# Antibody substitutions against a Rhodobacterales aryl-sulfate sulfotransferase

The surface covered by the binder ran along a helix, through a short loop and onto the start of the next helix. It was largely polar, with a run of glutamates where the first helix met the loop. The target was an aryl-sulfate sulfotransferase from Rhodobacterales, possibly a single domain of it, and the binder was an antibody Fv.

Target sequence: MRPRKRSLILNGHNTSVSLEDLFWEELKNIAKEEELSINQLVAKIDESRNFEKSGLATELREFVLKHHLKKK

Starting Fv: VH: QVQLVQSGAEVKKPGSSVKVSCKASGYSITSSLLSWVRQAPGQGLEYLGYINPYDDTTNYNEKFKGRVTITADKSTSTAYMELSSLRSEDTAVYYCARLGTPLEPRYSAGVWGQGTMVTVSS VL: DVVMTQSPLSLPVTLGQPASISCRSSQSVLDSFGTNFLNWFQQRPGQSPRRLIYKASDRASGVPDRFSGSGSGTDFTLKISRVEAEDVGVYYCMQKVYEPRTFGQGTKLEIK

Folding the sequences together gives this model.
């Protein structure tokens, strides 16, 4: 499973992130359940960081993993 | 505490319009879709549509033939549902609801307004 | 529109006995990642609805564990293992895969 480019609009600006299908599909599921758009969920995840900056893709993978672990 | 508080009951004549308000408190109105659902007396629940107050996108149930309009005012944390060309069969309790399941599980039961009775009679 | 069909529509139950409510959808509510976007709501007399179950089987916060949901695709069941007096009301399933979102017609649970 290889990362694929995903187009996003964050705060009115076009951007992209490279994510594997597994992580991208789980983000879409989380967005659907929370009743957010995918852009809205990603923006929420990105802005909840404190002053640490990692790449957006890394943040999203970590979010998905943490979300899955909380379900246990 | 997360709440949705709706405007009071209304009595309307056929052919007129009604606008029901839904004020959100305890959360950011832009954090989830806000849905509108109605229930005629003794009947089941019927979905009208939603708004995403983050970007003002809406989706409406086609059954209402463009008679429904849903808006949001972020500055007052209030959503509105307007139903025009009222008919007697529009007599119902109208609810706003936040039906997304947030990551924090304490609100997974959803949040519903108390309902607004709209009576359409001549 | 996706039609949600509940059975039975009227469900008289003796206190302490189990209850089971069926919901069938005219189209699958299972998404491509394996999630069933199917909710169950309870409406007590004179009250707003509240969610009992989401994603077909996940119990919402504050819902007693005597409530359980099961099923996948088009066939879903809500079970109450031991009915209590406070369970009187109308139960609705709802799908949120397709627009417009649609409810079942409701099942009225009564104590006999």
């Amino acid at each position: 499973m290889r990362p694929r480019k995903r187009s996003l609009i964050l705060n009115g600006h076009n951007t992209s992130v490279s994510l594997e299908d597994l992580f991208w599909e789980e983000l879409k599921n989380i967005a659907k359940e929370e009743e957010l758009s995918i852009n809205q969920l990603v923006a929420k995840i990105d802005e909840s960081r404190n002053f640490e900056k990692s790449g957006l893709a890394t943040e999203l993978r970590e979010f998905v993993l943490k979300h899955h672990l909380k379900k246990k | 505490q997360v709440q949705l508080v709706q405007s009071g009951a209304e009595v309307k004549k056929p052919g007129s319009s009604v606008k029901v308000s839904c004020k959100a408190s305890g959360y950011s109105i832009t954090s989830s879709l806000l849905s509108w659902v109605r229930q005629a007396p003794g009947q089941g629940l019927e979905y009208l549509g939603y708004i995403n107050p983050y970007d003002d996108t809406t989706n409406y149930n086609e059954k209402f033939k463009g008679r429904v309009t849903i808006t949001a005012d972020k500055s007052t944390s209030t959503a509105y549902m307007e139903l025009s060309s009222l008919r007697s069969e529009d007599t119902a309790v109208y609810y706003c609801a936040r039906l997304g399941t947030p990551l924090e599980p304490r609100y997974s039961a959803g949040v519903w307004g108390q309902g607004t009775m709209v009576t359409v009679s001549s | 529109d996706v039609v949600m069909t509940q059975s039975p529509l009227s469900l008289p139950v003796t206190l302490g006995q189990p209850a089971s409510i069926s919901c069938r959808s005219s189209q699958s509510v299972l998404d491509s990642f394996g999630t069933n976007f199917l909710n169950w709501f309870q409406q007590r007399p004179g009250q707003s609805p509240r969610r009992l179950i989401y994603k077909a089987s996940d119990r919402a916060s504050g819902v007693p564990d005597r409530f359980s949901g099961s099923g996948s695709g088009t066939d879903f069941t809500l079970k109450i293992s031991r009915v209590e007096a406070e369970d009187v009301g109308v139960y609705y399933c709802m799908q949120k895969v397709y627009e417009p979102r649609t409810f079942g017609q409701g099942t009225k649970l009564e104590i006999k």

Binder residues carry H: for the heavy chain or L: for the light chain, and target residues have no prefix. Numbering is sequential along each chain and follows no antibody scheme. All structures and binding effects here were computed, and only experiments could confirm them.

In the starting model, L:K96 formed salt bridges with E33 and E35, L:R101 also paired with E35, and H:L33 was hydrogen-bonded to E35 backbone to backbone. Light-chain phenylalanines lay along the first helix, while CDR-H1 and CDR-H2 met Q40 on the second. This design was the first lead. Each round was built on the current lead and compared with it, and substitutions were carried forward only when predicted binding improved.

## Round 1: H:L33H, H:L103K and L:F37E

Combining H:L33H, H:L103K and L:F37E gave a far poorer predicted binder. All three original side chains had rested against the target: H:L33 on E35, H:L103 on E34 and F63, and L:F37 on K32 and E33. The variant could not be placed reliably, so its contacts were unknown. Replacing so much hydrophobic surface with polar groups may have undone the packing, though no single substitution could be blamed.

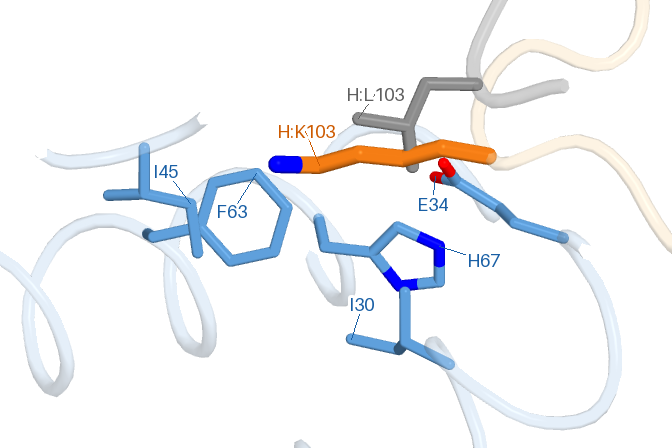
H:L103K overlaid on the earlier design's pose near I30, E34, I45, F63 and H67, with the old side chain in gray, the new one in orange and target residues in blue. These views use one predicted model apiece and draw its polar contacts as dashes; the description keeps to bonds found in a majority of the models.

## Round 2: H:L99N

With H:L99N, predicted binding was weaker. The leucine, at the base of CDR-H3, had only grazed E35, and no dependable complex emerged for the asparagine. So slight a contact did not explain the loss, which may have depended on the surrounding binder residues.

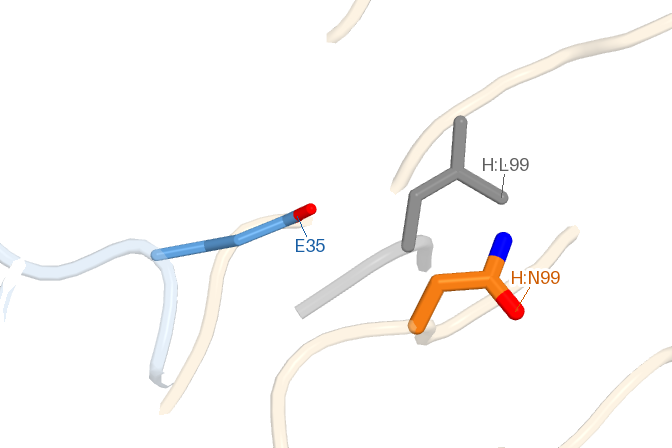
H:L99N beside target residue E35.

## Round 3: L:F37Q

L:F37Q made the Fv a poorer predicted binder. This CDR-L1 ring had lain against K32 and E33, whereas the glutamine's position was uncertain. Lysine and glutamate have nonpolar stems beneath their charged tips, and a flat ring probably covered those better than a flexible amide could.

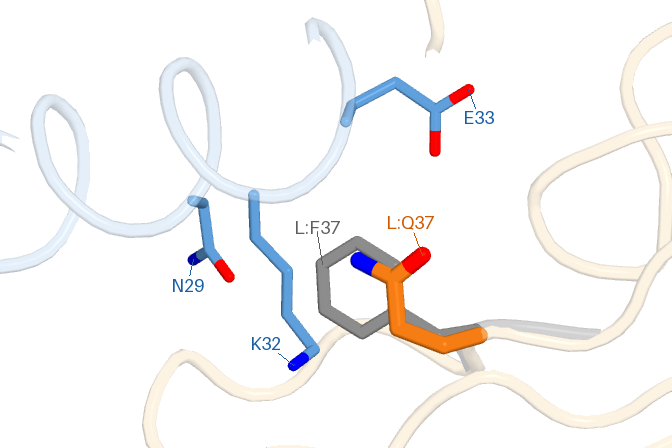
L:F37Q superimposed on the earlier pose, with N29, K32 and E33.

## Round 4: H:Y54H

Predicted binding weakened with H:Y54H in CDR-H2. The tyrosine had leaned against Q40, and the histidine variant gave no trustworthy arrangement for comparison. Its smaller, more polar ring may have offered the glutamine less packing surface.

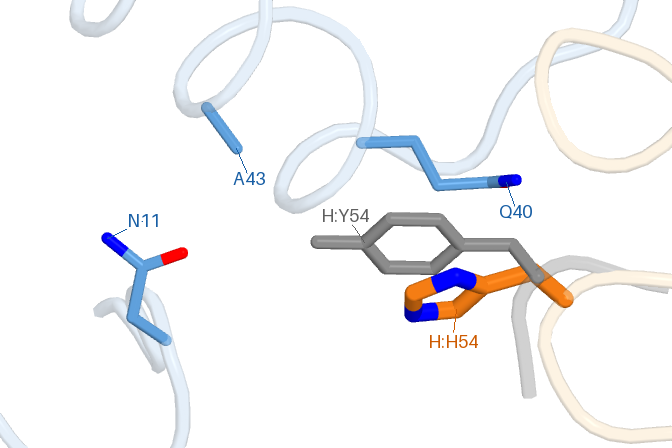
H:Y54H with target residues N11, Q40 and A43.

## Round 5: H:L99E, L:D31G and L:S32Q

The variant carrying H:L99E, L:D31G and L:S32Q was a much poorer predicted binder. Beforehand, H:L99 had brushed E35, L:D31 had brushed N29, and L:S32 had lacked a consistent partner. The new interface was unresolved. Glutamate near E35 could have been repelled, and glycine could have loosened CDR-L1, but the round did not separate these possibilities.

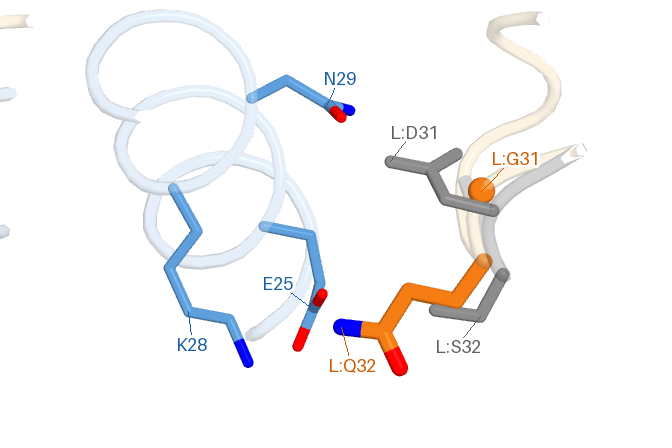
L:D31G and L:S32Q mapped onto the earlier pose near E25, K28 and N29.

## Round 6: H:S31D

H:S31D left predicted binding essentially unchanged. Serine and aspartate at this CDR-H1 position both made only glancing contact with L36 and Q40, which suggested room for a small acidic group. A hydrogen bond appeared elsewhere, between L:D31 and N29, without a net benefit. The current lead kept its serine.

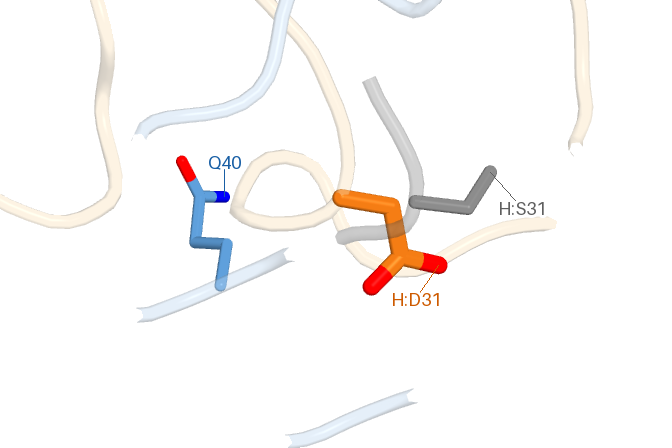
H:S31D next to target residue Q40.

## Round 7: H:L103I

The H:L103I variant was probably a poorer predicted binder. Leucine had reached from CDR-H3 to E34 and F63, while the isoleucine's contacts could not be established. The two are alike in size and hydrophobicity, so any real loss may have come from shape, since isoleucine branches closer to the backbone.

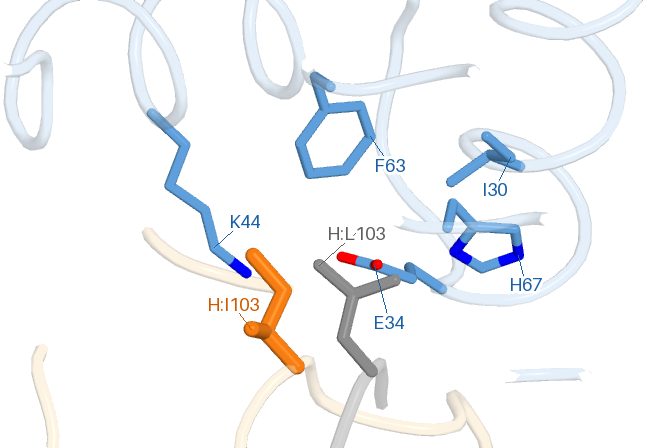
H:L103I among I30, E34, K44, F63 and H67.

## Round 8: H:S32Y

H:S32Y led to weaker predicted binding. The serine had hydrogen-bonded to the backbone of E34, bringing CDR-H1 close to the end of the first helix. No clear binding geometry was found with tyrosine. Its hydroxyl lies beyond a bulky ring and was unlikely to fit the same short gap.

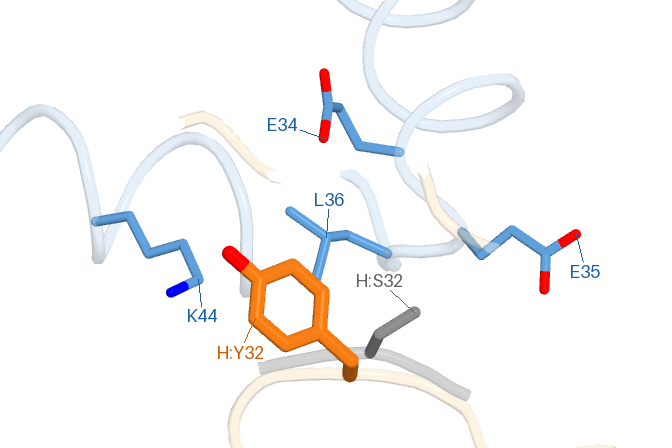
H:S32Y alongside E34, E35, L36 and K44.

## Round 9: H:L99R

Predicted binding was far weaker after H:L99R. The leucine had been in marginal contact with E35, and the arginine variant was too uncertain to show any salt bridge. E35 was already paired with L:K96 and L:R101, so another long, positive side chain may have crowded the site and repelled those partners.

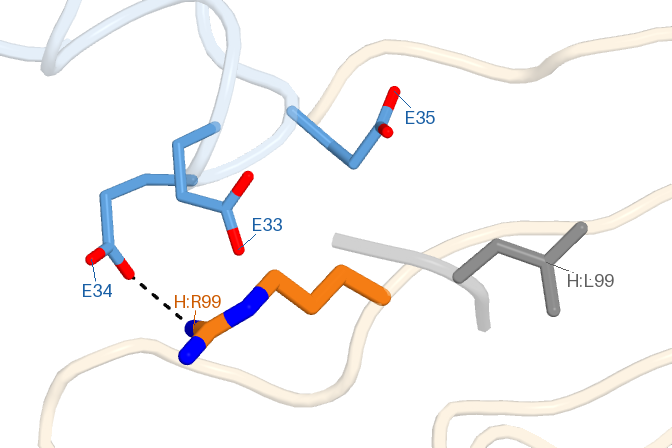
H:L99R with the target glutamates E33, E34 and E35.

## Round 10: H:G100L, L:Y54L and L:R101Q

Together, H:G100L, L:Y54L and L:R101Q produced a much poorer predicted binder. E35 had received a hydrogen bond from the H:G100 backbone and a salt bridge from L:R101, while the framework residue L:Y54 had scarcely reached E33. The variant had no well-defined placement. Glutamine cannot preserve a charge pair, and leucine restricts a backbone more than glycine, so a disrupted E35 site was a plausible joint cause.

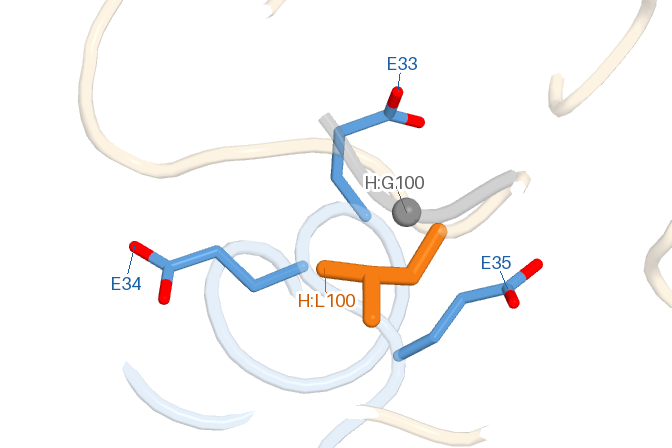
H:G100L laid over the earlier pose beside E33, E34 and E35.

## Round 11: L:T35D

L:T35D weakened predicted binding greatly. This CDR-L1 threonine had only skimmed N29, and the aspartate's contacts were undetermined, leaving the size of the effect unexplained. One possibility was that extra negative charge was poorly tolerated opposite the glutamate-rich helix.

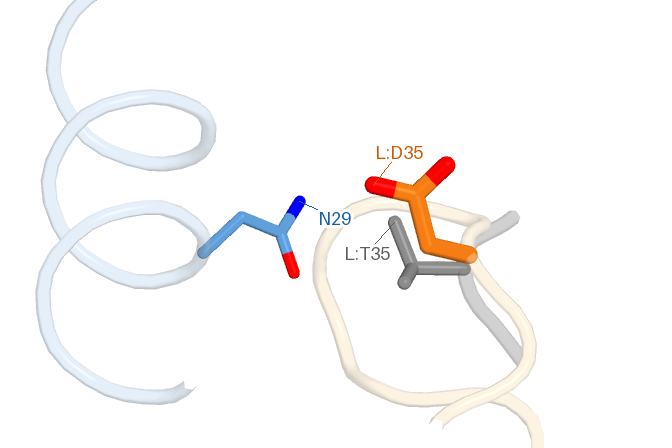
L:T35D placed on the earlier pose next to N29.

## Round 12: H:T101K

Introducing H:T101K yielded a poorer predicted binder. The CDR-H3 threonine had nestled against E33 and hydrogen-bonded to it through both backbone and side chain. Lysine offered a complementary charge, but no reliable model showed it being used. A short hydroxyl-bearing residue seemed better suited to this close approach. The starting design remained the current lead.

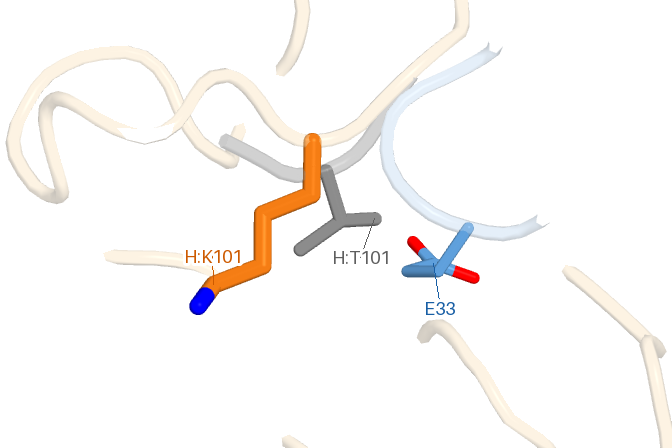
H:T101K and target residue E33.

## Round 13: L:V97Y

With L:V97Y, predicted binding was stronger, and the variant became the current lead. Valine in CDR-L3 had made only faint contact with K32, whereas tyrosine hydrogen-bonded to it through the binder's backbone. In CDR-L1, L:D31 settled against N29 and formed a hydrogen bond there, although it also approached the like charge of E26. L:F33 gave up its packing against N29.

Because the bond to K32 did not use the tyrosine hydroxyl, the benefit may have come from a reseating of the light-chain loops.

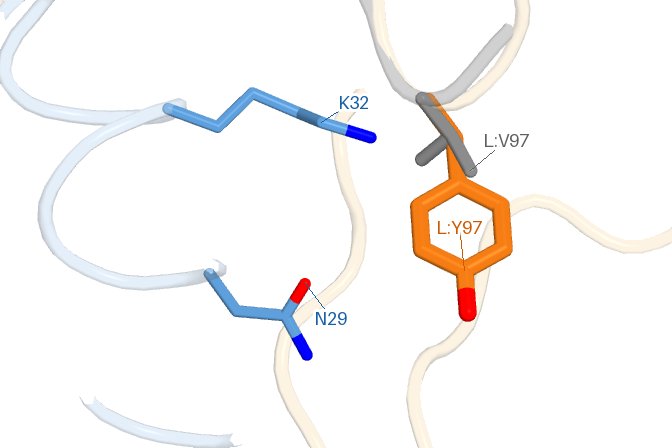
L:V97Y near N29 and K32, with the old binder overlaid on the new pose.

## Round 14: H:T30S, H:S32H and H:G110L

Adding H:T30S, H:S32H and H:G110L made predicted binding much weaker. In the current lead, the H:T30 backbone bonded to Q40, H:S32 lightly touched E34, E35, L36 and Q40, and H:G110 had no stable target contact. The variant's interface could not be read with confidence. Histidine might have crowded H:32, as proposed for tyrosine, or leucine might have distorted the base of CDR-H3, but neither was tested alone.

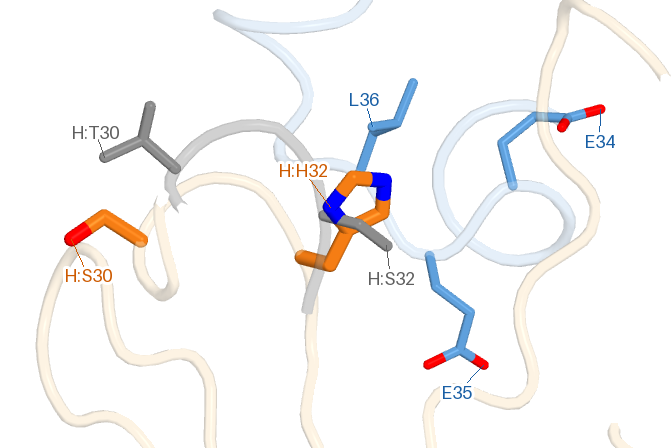
H:S32H and H:T30S with E34, E35 and L36.

## Round 15: H:N52F, L:F33Y and L:Y97Q

H:N52F, L:F33Y and L:Y97Q jointly gave a far poorer predicted binder. H:N52 had hydrogen-bonded to Q40, and the L:Y97 backbone to K32. L:F33 had sat against L22, E26 and H68, with its backbone bonded to K71. No credible arrangement showed what replaced these contacts. Removing the tyrosine that helped in round 13 may have contributed, as may the lost amide at H:52 or the added hydroxyl at L:33.

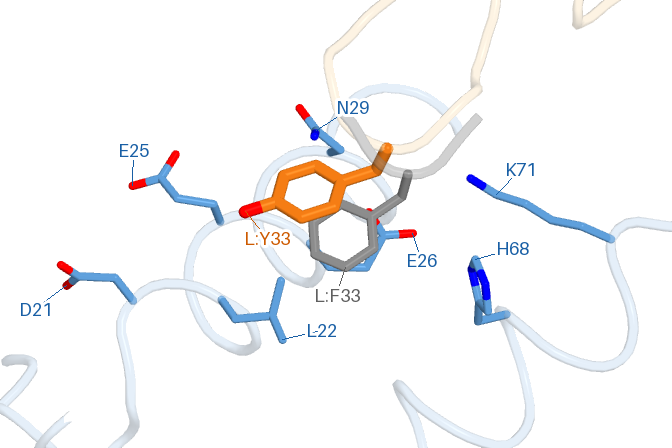
L:F33Y with nearby target residues including L22, E25, E26, N29, H68 and K71.

## Round 16: H:S32D, H:N52T and H:L103V

Predicted binding was far weaker for the combination of H:S32D, H:N52T and H:L103V. In the current lead, H:S32 lay at the edge of E34 and E35, H:N52 bonded to Q40, and H:L103 just reached E34 and K44. The new contacts remained unknown. Aspartate could have been repelled by the glutamates, while threonine and valine could have fallen short of their partners, and these effects could not be told apart.

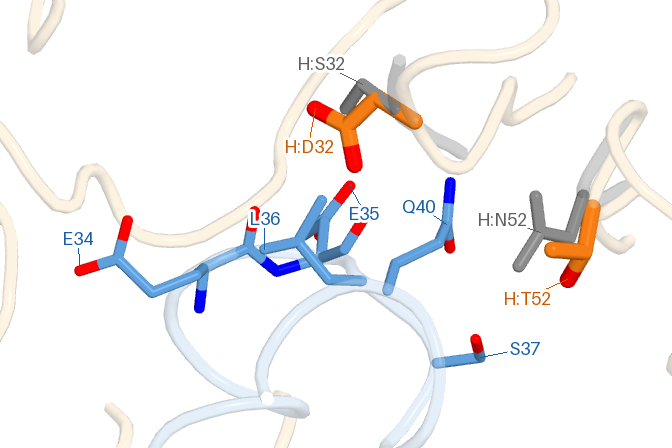
H:S32D and H:N52T superimposed on the earlier pose, with E34, E35, L36, S37 and Q40.

## Round 17: H:P102A

H:P102A produced a better predicted binder and joined L:V97Y in the current lead. Proline had grazed E34, and alanine made similarly light contact with E34, L36 and K44. The larger changes were in its neighbors. H:T101 gave up its hydrogen bonds and packing with E33 and bonded to E34, while H:L103 gained contact with L41. Farther away, L:F33 came against E25.

Removing the proline ring frees the backbone and restores its NH group, which probably let CDR-H3 settle differently around the end of the helix.

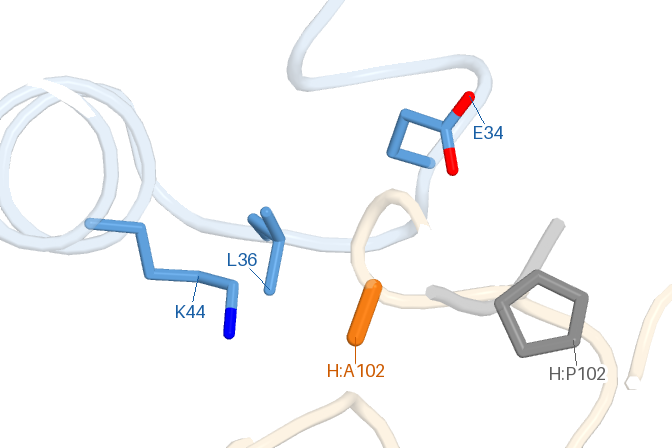
H:P102A beside E34, L36 and K44.

## Round 18: H:N52Y, H:L99N and L:A56G

The set of H:N52Y, H:L99N and L:A56G strengthened predicted binding, and all three were kept. At H:52, a hydrogen bond to Q40 gave way to a tyrosine lying across E35, L36 and S37. H:N99 fitted against E35 and hydrogen-bonded to it, where leucine had hardly made contact. L:56 had no persistent target partner before or after.

Nearby, the H:S31 backbone gained a bond to Q40, and H:D55 bonded to S37 and N39. H:L103 lost a backbone bond to E34 and its packing against L41 and F63. Fuller coverage of the target loop may have outweighed those losses, but the credit belonged to the set. H:L99N alone had weakened predicted binding in round 2, so either its effect depended on the changed surroundings or the other substitutions compensated for it.

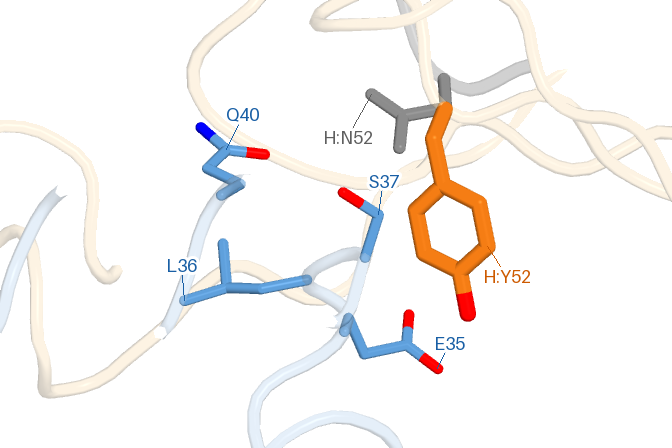
H:N52Y with target residues E35, L36, S37 and Q40.

## The final design

The best design overall came from round 18 and was a far better predicted binder than the start. It carried H:N52Y, H:L99N, H:P102A, L:A56G and L:V97Y, and its interface was modelled with moderate confidence.

Final Fv: VH: QVQLVQSGAEVKKPGSSVKVSCKASGYSITSSLLSWVRQAPGQGLEYLGYIYPYDDTTNYNEKFKGRVTITADKSTSTAYMELSSLRSEDTAVYYCARNGTALEPRYSAGVWGQGTMVTVSS VL: DVVMTQSPLSLPVTLGQPASISCRSSQSVLDSFGTNFLNWFQQRPGQSPRRLIYKGSDRASGVPDRFSGSGSGTDFTLKISRVEAEDVGVYYCMQKYYEPRTFGQGTKLEIK

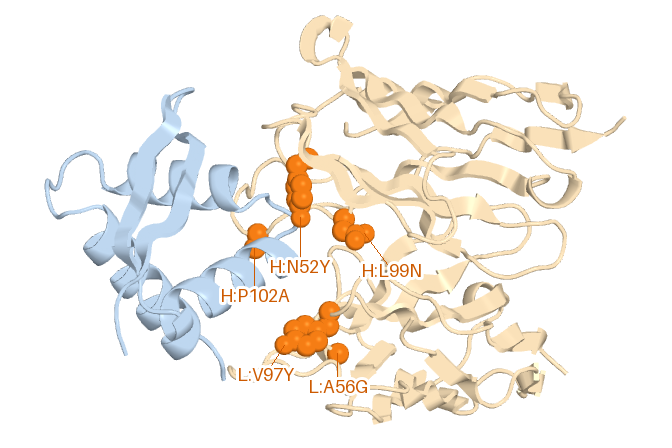
The whole final complex, with the target in pale blue, the binder in pale orange and side chains that differ from the start as orange spheres.

## What this target wants from a binder

The predictions favored an interface centered on E33, E34 and E35. Positive side chains at L:96 and L:101 supplied salt bridges, H:L33 paired with the E35 backbone, and the short polar residues H:N99 and H:T101 bonded to E35 and E34, respectively. Alanine was preferred to proline at H:102. Around this center, H:D55 bonded to S37 and N39, the CDR-H1 backbone held Q40, and H:E104 paired with K44.

Despite the target's charge, the favored designs covered much of the site with aromatic rings: L:F33 and L:F37 along the first helix, H:Y52 over the loop and H:Y54 against Q40. Tyrosine was also preferred to valine at L:97, beside K32, and leucine appeared the safest choice at H:103.

The predictions argued against bulk at H:32, aspartate at L:35, and smaller, more polar replacements for the rings at L:37 and H:54. They also gave no support to adding positive charge simply because glutamates were near, since arginine at H:99 and lysine at H:101 each weakened predicted binding. Near those glutamates, a side chain's size and fit seemed to matter at least as much as its charge.